# Editing a minibinder against a Sel1 repeat protein

The target is a Sel1 repeat family protein from Dubosiella newyorkensis, possibly a single domain of it.

Target sequence: MAQEQLINDLKKEIEQLKNEGRVLEALPLMKQAANWGDLENQKELVDLYLSQEYLDKKEAYIYARLAALNLDLESMYILAQLSLDPSVKEVNREQAYYFMNKAALGGYPKAYDPLSMMYLMAQGTSRNLEQAKFWNEKAKKAGIDAETVLKHETMIQKMESKTRN

Starting binder, 76 residues: MKKKTDRELVRESYSDWFTKMTDEELEDMLELYEYMAKNNGDGDDDPNSPTYFYLRNMTKHMVALLKEILEERKKK

Predicted starting complex, target first:
């Protein structure tokens, strides 16, 4: 109760500073709220640090991890992508798979096709053509980037014919 | 300390993974990544999405690496 009110007061000050264009002054307060577990500020910091103006992929990683541990599906997807970027830190394919899989199982449609490809290419998990097909079909039903998903279906079918031979 | 470029980091992190593939698999991957580089094929075609520009940059580095590996194989 009292801590929740303190977080709410902090968020009001953050909003006021942002409305006045004082983003750099708001940053320490946003980080404090995010470190106290505030999901809204965790996600806002991810968006800020991936924007062209304030790009800092290492900071984005920190707050994406906090938000993903707070069970935010979009942040799980972003953390999975950042886990595959060696400019952020050493590539961690197992972590990328873990969070992409959790995002997809939770119903985040942007994770379906990447998870399908992780199974096809054995990225962070063993190759599994049945799982690759399953998630490819879910991606097709979601309608996101339909032409690319169809190209991925063709790749899966090619790999199936090779493993049968 | 010398700071490695993104392209060098991608090469170091992904070369071993790609070099285990056959020439046909690499050519299929290159076609896919080239399509994605031109057409936002990774499922994030919203320019306001936080991953929009980020994923495109990675895709370009993958294309460069795949082309290097395939060119090296032609010199056998």
């Amino acid at each position: 109760m009292a801590q929740e009110q303190l977080i709410n007061d902090l968020k009001k000050e953050i909003e006021q500073l942002k409305n006045e264009g004082r983003v750099l002054e708001a940053l320490p307060l946003m980080k404090q709220a995010a470190n106290w577990g505030d999901l809204e500020n965790q996600k806002e910091l991810v968006d800020l640090y991936l924007s062209q103006e304030y790009l800092d992929k290492k900071e984005a990683y920190i707050y994406a991890r906090l938000a993903a541990l707070n069970l935010d599906l979009e942040s799980m997807y972003i953390l999975a992508q950042l886990s595959l970027d060696p400019s952020v830190k050493e590539v961690n394919r197992e972590q990328a798979y873990y969070f992409m899989n959790k995002a997809a199982l939770g119903g985040y449609p942007k994770a379906y096709d990447p998870l399908s490809m992780m199974y096809l290419m054995a990225q962070g998990t063993s190759r599994n053509l049945e799982q690759a097909k399953f998630w490819n079909e879910k991606a097709k039903k979601a309608g996101i980037d339909a032409e690319t998903v169809l190209k991925h279906e063709t790749m899966i079918q090619k790999m199936e014919s090779k493993t049968r031979n | 300390m010398k700071k490695k470029t993104d392209r060098e980091l991608v090469r170091e992190s992904y070369s071993d993974w790609f070099t285990k593939m056959t020439d046909e698999e690499l050519e299929d991957m290159l076609e896919l990544y080239e399509y994605m580089a031109k057409n936002n094929g990774d499922g994030d075609d919203d320019p306001n999405s936080p991953t929009y520009f980020y994923l495109r940059n990675m895709t370009k580095h993958m294309v460069a690496l795949l082309k290097e590996i395939l060119e090296e194989r032609k010199k056998k």

The target's site spans helices and loops, mixing nonpolar residues such as Leu82, Pro86, Met121 and Met155 with charged ones such as Lys110, Asp145 and Lys158. The binder meets it with three helices and a long loop.

All structures here are modeled, so every effect on binding is a prediction rather than a measurement. Each trial edits the reference, the best design so far, and is compared with it. Residues belong to the binder unless marked as the target's.

## Trial 1: Positions 13 and 45

With alanine in place of Ser13 and lysine in place of Asp45, the design comes out ahead in the prediction. In helix 1, Ala13 keeps the packing against target Pro86 and the backbone hydrogen bond to target Arg93, and adds target Val91. Loop position 45, previously without a steady partner, forms a salt bridge with target Asp145. Either edit could be responsible; both carry forward.

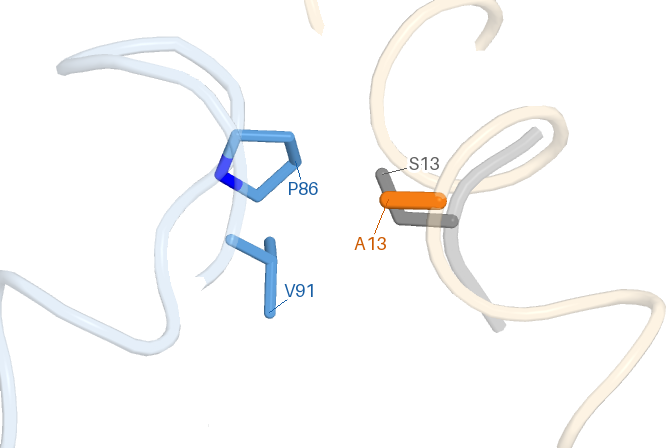
Alanine (orange) in place of Ser13 (gray), with target Pro86 and Val91 (blue). Dashes in these pictures mark polar contacts in a single prediction; only those that persist from model to model count as bonds in the text.

## Trial 2: Position 42

Glycine in place of Asp42 has a positive predicted effect and is kept. Neither residue has a lasting target contact, so the reason is unclear. The loop may benefit from more flexibility or less negative charge near target Asp145.

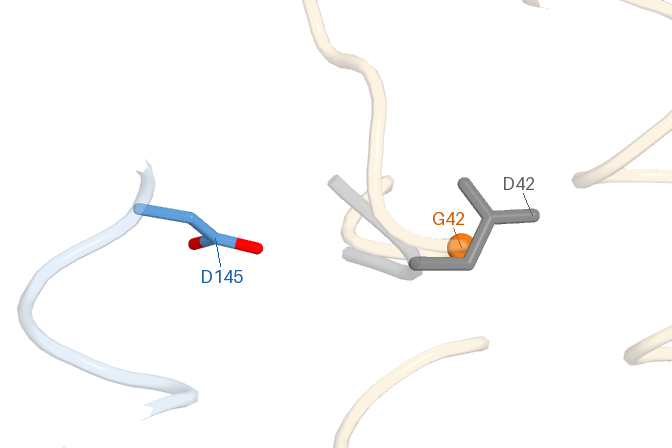
Glycine in place of Asp42, with target Asp145.

## Trial 3: Position 9

Tyrosine in place of Leu9 is about level by the score and is not adopted. Both side chains rest against target Pro86 and Ser87, suggesting that leucine already covers this patch adequately from helix 1.

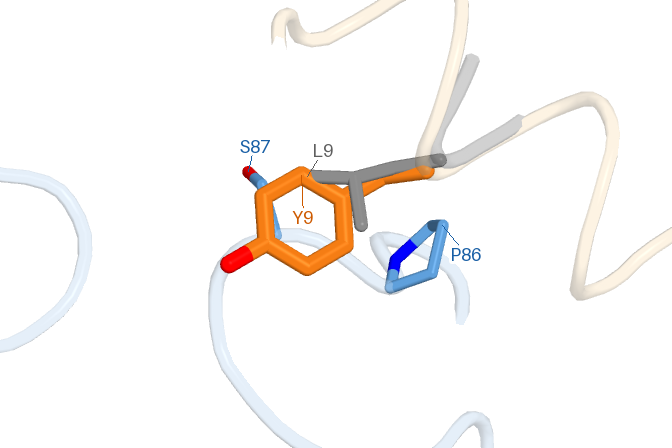
Tyrosine in place of Leu9, with target Pro86 and Ser87.

## Trial 4: Position 41

Serine in place of Gly41 has a roughly neutral predicted effect. The loop glycine only grazes target Asp145, whereas serine hydrogen-bonds to target Thr148, without evident benefit. Gly41 stays.

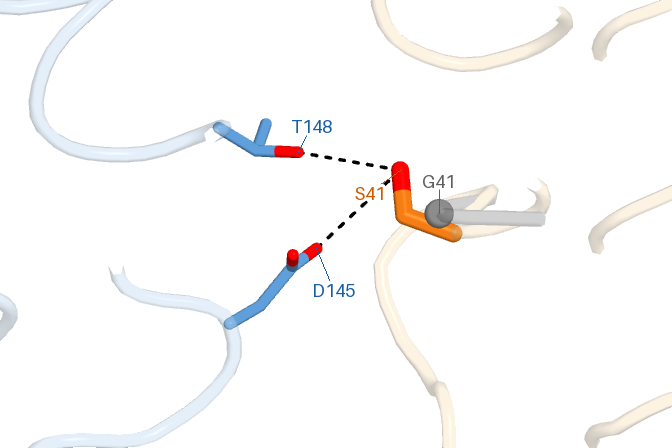
Serine in place of Gly41, with target Asp145 and Thr148.

## Trial 5: Positions 9 and 41

Threonine in place of Leu9, with isoleucine in place of Gly41, is inferior by the score. Thr9 keeps target Pro86 but loses target Ser87, while Ile41 lies against target Lys151 and His152. The binder shifts, gaining helix 2 contacts and losing helix 1 contacts, including Trp17 with target Met121. Bulk in the loop may cause this, but neither edit is isolated. Both are dropped.

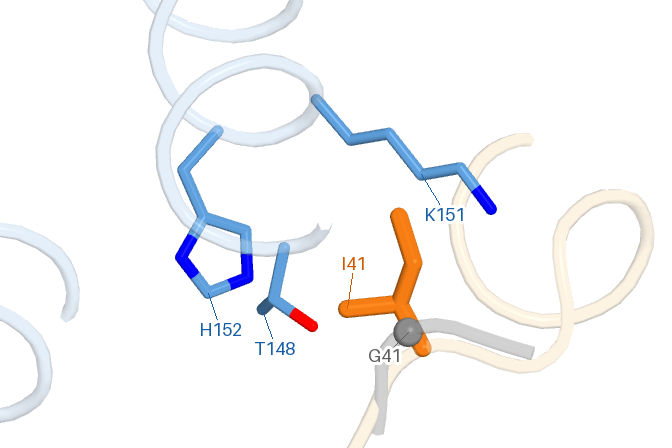
Isoleucine in place of Gly41, with target Thr148, Lys151 and His152, the old binder overlaid on the new pose.

## Trial 6: Position 50

Tryptophan in place of Pro50 comes out about even in the prediction. This loop position keeps target Leu50 and Ile78 and trades target Asp47 for Gln81. Losses elsewhere, including Phe53 against target Gln52, may offset whatever the larger ring offers. Proline remains.

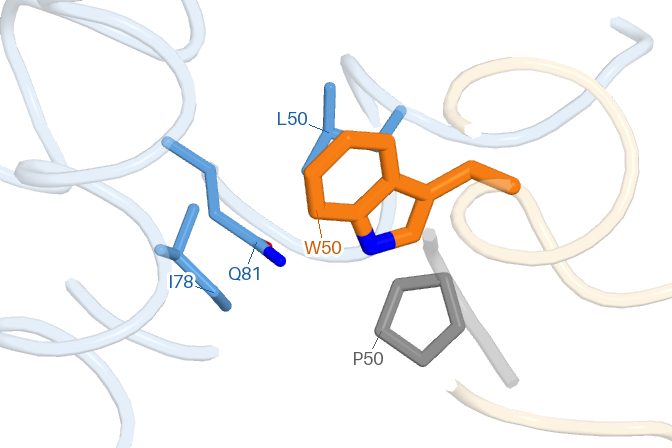
Tryptophan in place of Pro50, with target Leu50, Ile78 and Gln81, the old binder overlaid on the new pose.

## Trial 7: Positions 32 and 45

Asparagine in place of Leu32 and leucine in place of Lys45 leave the prediction essentially unchanged. In helix 2, Asn32 still meets target Met155 and exchanges packing against target His152 for a hydrogen bond. Leu45 gives up the salt bridge to target Asp145. The effects may be small or may cancel, and the reference stands.

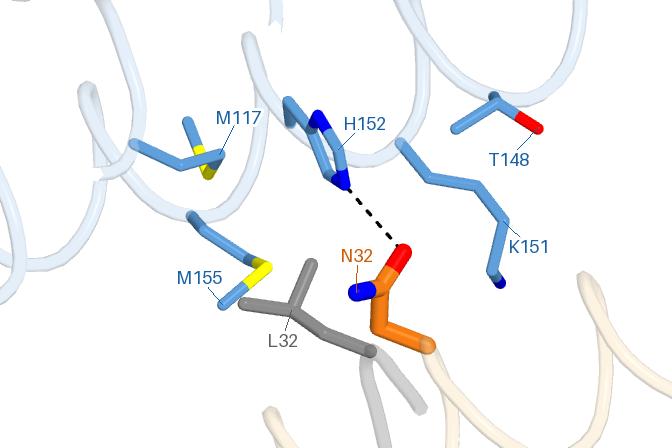
Asparagine in place of Leu32, with target residues including His152 and Met155.

## Trial 8: Position 31

Tyrosine in place of Glu31 roughly ties with the reference by the score and is set aside. This helix 2 position still lies against target Lys151, with a hydrogen bond replacing the salt bridge, so a charge appears optional here.

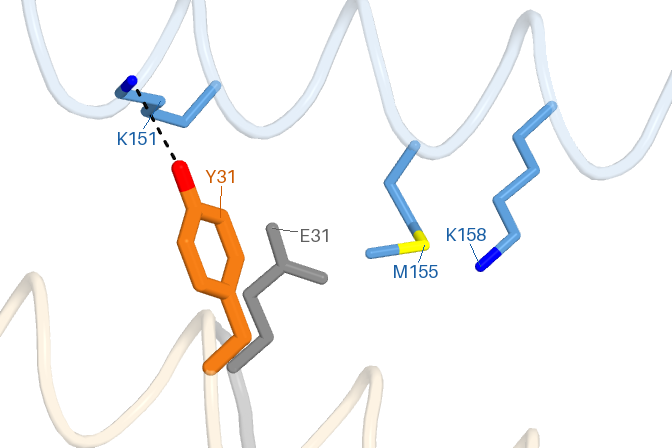
Tyrosine in place of Glu31, with target Lys151, Met155 and Lys158.

## Trial 9: Positions 25 and 36

Arginine in place of Glu25 and glutamate in place of Met36 put the design far behind in the prediction. In the reference's helix 2, Glu25 pairs with target Arg127, and Met36 brushes target Thr148 and His152. The variant cannot be placed reliably, so repulsion between arginines and a poorly accommodated charge at 36 are only possibilities. Neither edit is kept.

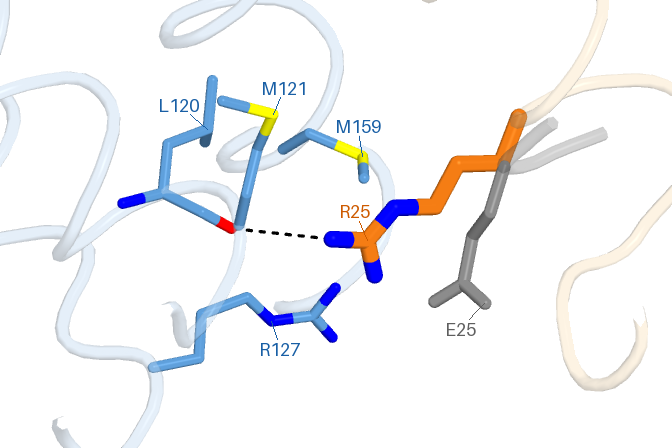
Arginine in place of Glu25, with target Leu120, Met121, Arg127 and Met159.

## Trial 10: Positions 29 and 54

Leucine in place of Met29, with valine in place of Tyr54, is superior by the score and becomes the reference. Leu29 preserves helix 2's contact with target Met121. In helix 3, Tyr54 sits against target Lys57, Gln81, Leu82 and Asp85 and hydrogen-bonds to the target's Gln81 backbone, whereas valine only skims that region. These thinner contacts do not explain the gain, and neither edit can be credited alone.

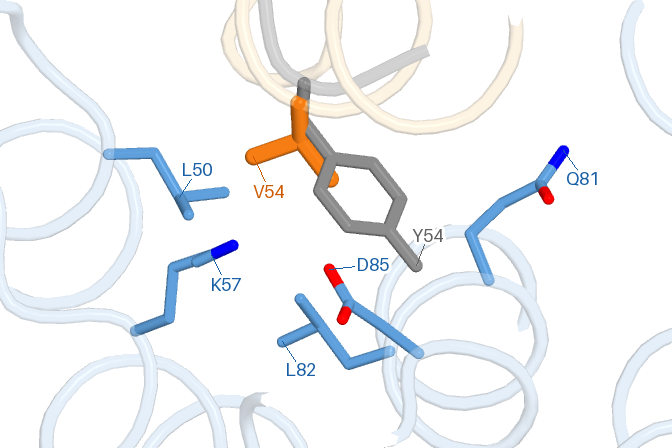
Valine in place of Tyr54, with target Leu50, Lys57, Gln81, Leu82 and Asp85.

## Trial 11: Position 43

For aspartate in place of Gly43, the predicted effect is negative. Where glycine lightly touches target Asp145, the loop now holds a carboxylate close to target Asp113 and Asp145. Repulsion is the likely cause, and Gly43 stays.

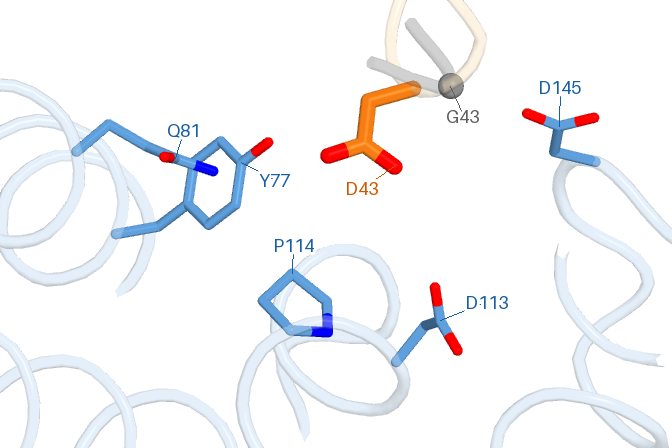
Aspartate in place of Gly43, with target residues including Asp113 and Asp145.

## Trial 12: Position 44

Threonine in place of Asp44 comes out behind in the prediction. The loop aspartate forms a salt bridge with target Lys110, while neutral threonine finds no steady partner. That charge pair appears to matter, and Asp44 is retained.

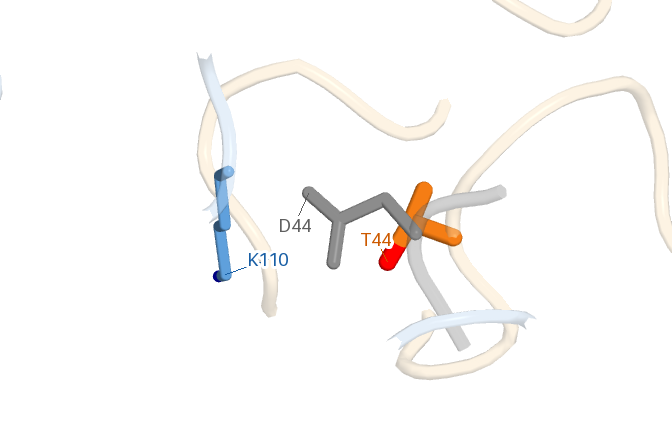
Threonine in place of Asp44, with target Lys110.

## Trial 13: Positions 14 and 58

Arginine in place of Tyr14 and leucine in place of Met58 have a strongly negative predicted effect and are discarded. In the reference, Tyr14 of helix 1 hydrogen-bonds to the backbone of target Leu84, and Met58 of helix 3 covers target Asp85 and Pro86. The variant's placement is uncertain; either edit may disturb the fit around this stretch.

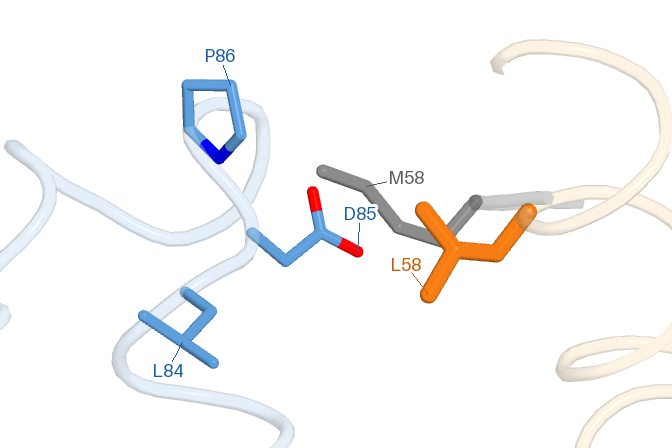
Leucine in place of Met58, with target Leu84, Asp85 and Pro86, the variant overlaid on the earlier pose.

## Trial 14: Positions 13 and 55

With glutamine in place of Ala13 and tryptophan in place of Leu55, the design is far inferior by the score. Gln13 keeps alanine's contacts, reaches target Glu90 and hydrogen-bonds to the backbone of target Val91. In helix 3, Trp55 meets target Gln81 as leucine does, while Pro50 loses target Ile78. The contacts offer no clear explanation, though either larger side chain could strain the fit. The reference holds.

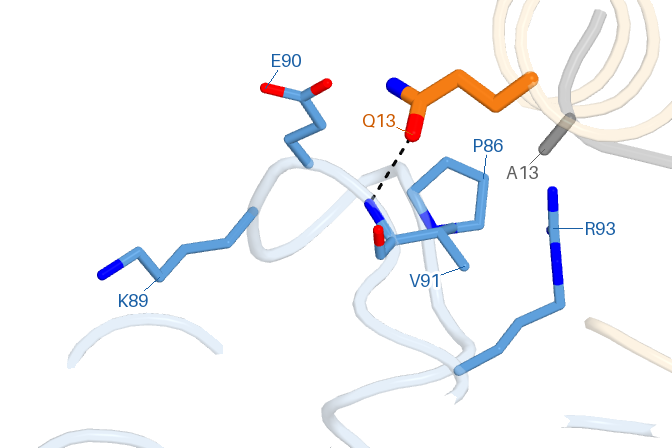
Glutamine in place of Ala13, with target residues including Pro86, Glu90 and Val91.

## Trial 15: Positions 6 and 13

Glutamate in place of Asp6, with arginine in place of Ala13, falls far behind in the prediction and is dropped. In helix 1, Asp6 merely grazes target Ser87, whereas Glu6 forms a salt bridge with target Lys57. Arg13 adds another with target Glu90, plus hydrogen bonds to the target backbone. These gains leave the decline unexplained, although a long side chain at 13 is again a suspect.

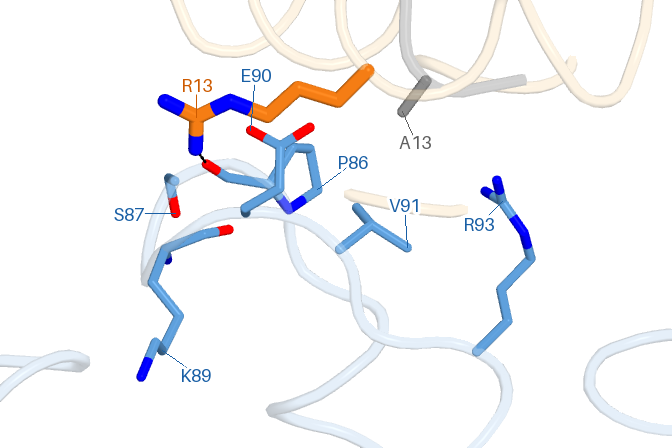
Arginine in place of Ala13, with target residues including Pro86, Lys89 and Glu90.

## Trial 16: Position 21

Phenylalanine in place of Met21 comes out ahead in the prediction and joins the reference. The loop methionine hardly reaches target Met121, but the ring settles against it, and Asp28 and Leu29 gain contact with target Met155. A rigid aromatic face probably covers this nonpolar patch better.

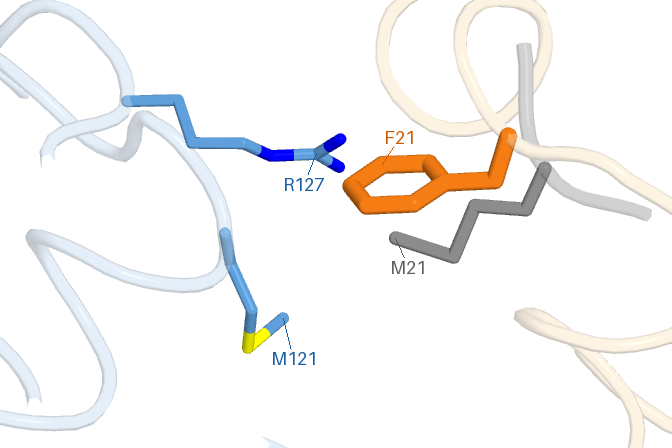
Phenylalanine in place of Met21, with target Met121 and Arg127.

## Trial 17: Position 51

Isoleucine in place of Thr51 is superior by the score and is kept. This helix 3 position moves from touching target Ile78 to packing against target Tyr77, Gln81 and Leu82, while Asp44 gains a hydrogen bond to target Tyr77. A larger, nonpolar side chain plausibly suits this largely hydrophobic surface.

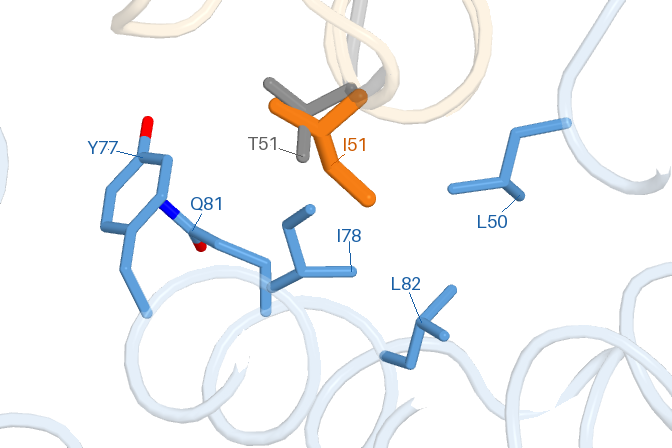
Isoleucine in place of Thr51, with target Leu50, Tyr77, Ile78, Gln81 and Leu82.

## What the target wants

The best design comes from trial 17 and is far ahead of the start in the prediction, with a confidently modeled interface. It carries Ala13, Phe21, Leu29, Gly42, Lys45, Ile51 and Val54.

Final sequence: MKKKTDRELVREAYSDWFTKFTDEELEDLLELYEYMAKNNGGGDKDPNSPIYFVLRNMTKHMVALLKEILEERKKK

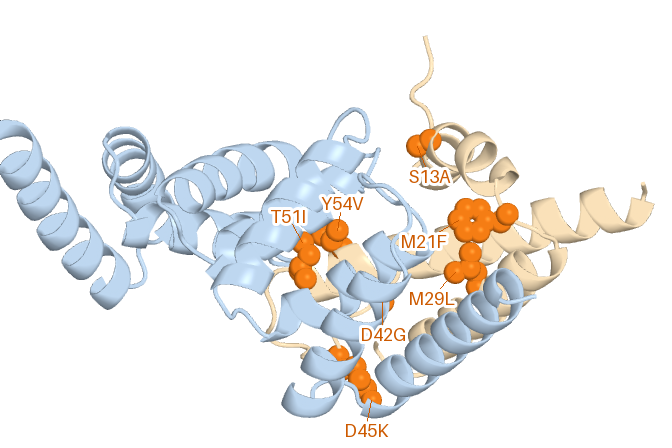
The final complex, target pale blue and binder pale orange, with side chains that differ from the start as orange spheres.

The predictions favor nonpolar coverage of the target's hydrophobic patches, most clearly an aromatic ring at 21 against target Met121 and a branched aliphatic residue at 51 against target Tyr77 and Leu82. In the final model, Trp17, Leu29 and Leu32 also cover the target's methionines, while Leu9, Val10, Ala13 and Met58 surround target Pro86 and Tyr14 bonds to the nearby backbone.

In the long loop, they favor charge matched to its surroundings: an acid at 44 for target Lys110, but glycine over aspartate at 42 and 43, near target Asp145.

On less certain evidence from paired edits, the predictions discourage long side chains at 13, bulk at 41 or 55, a positive charge at 25 with an acid at 36, and replacing Tyr14 and Met58 together. Extra hydrogen bonds or salt bridges alone do not reliably improve predicted binding.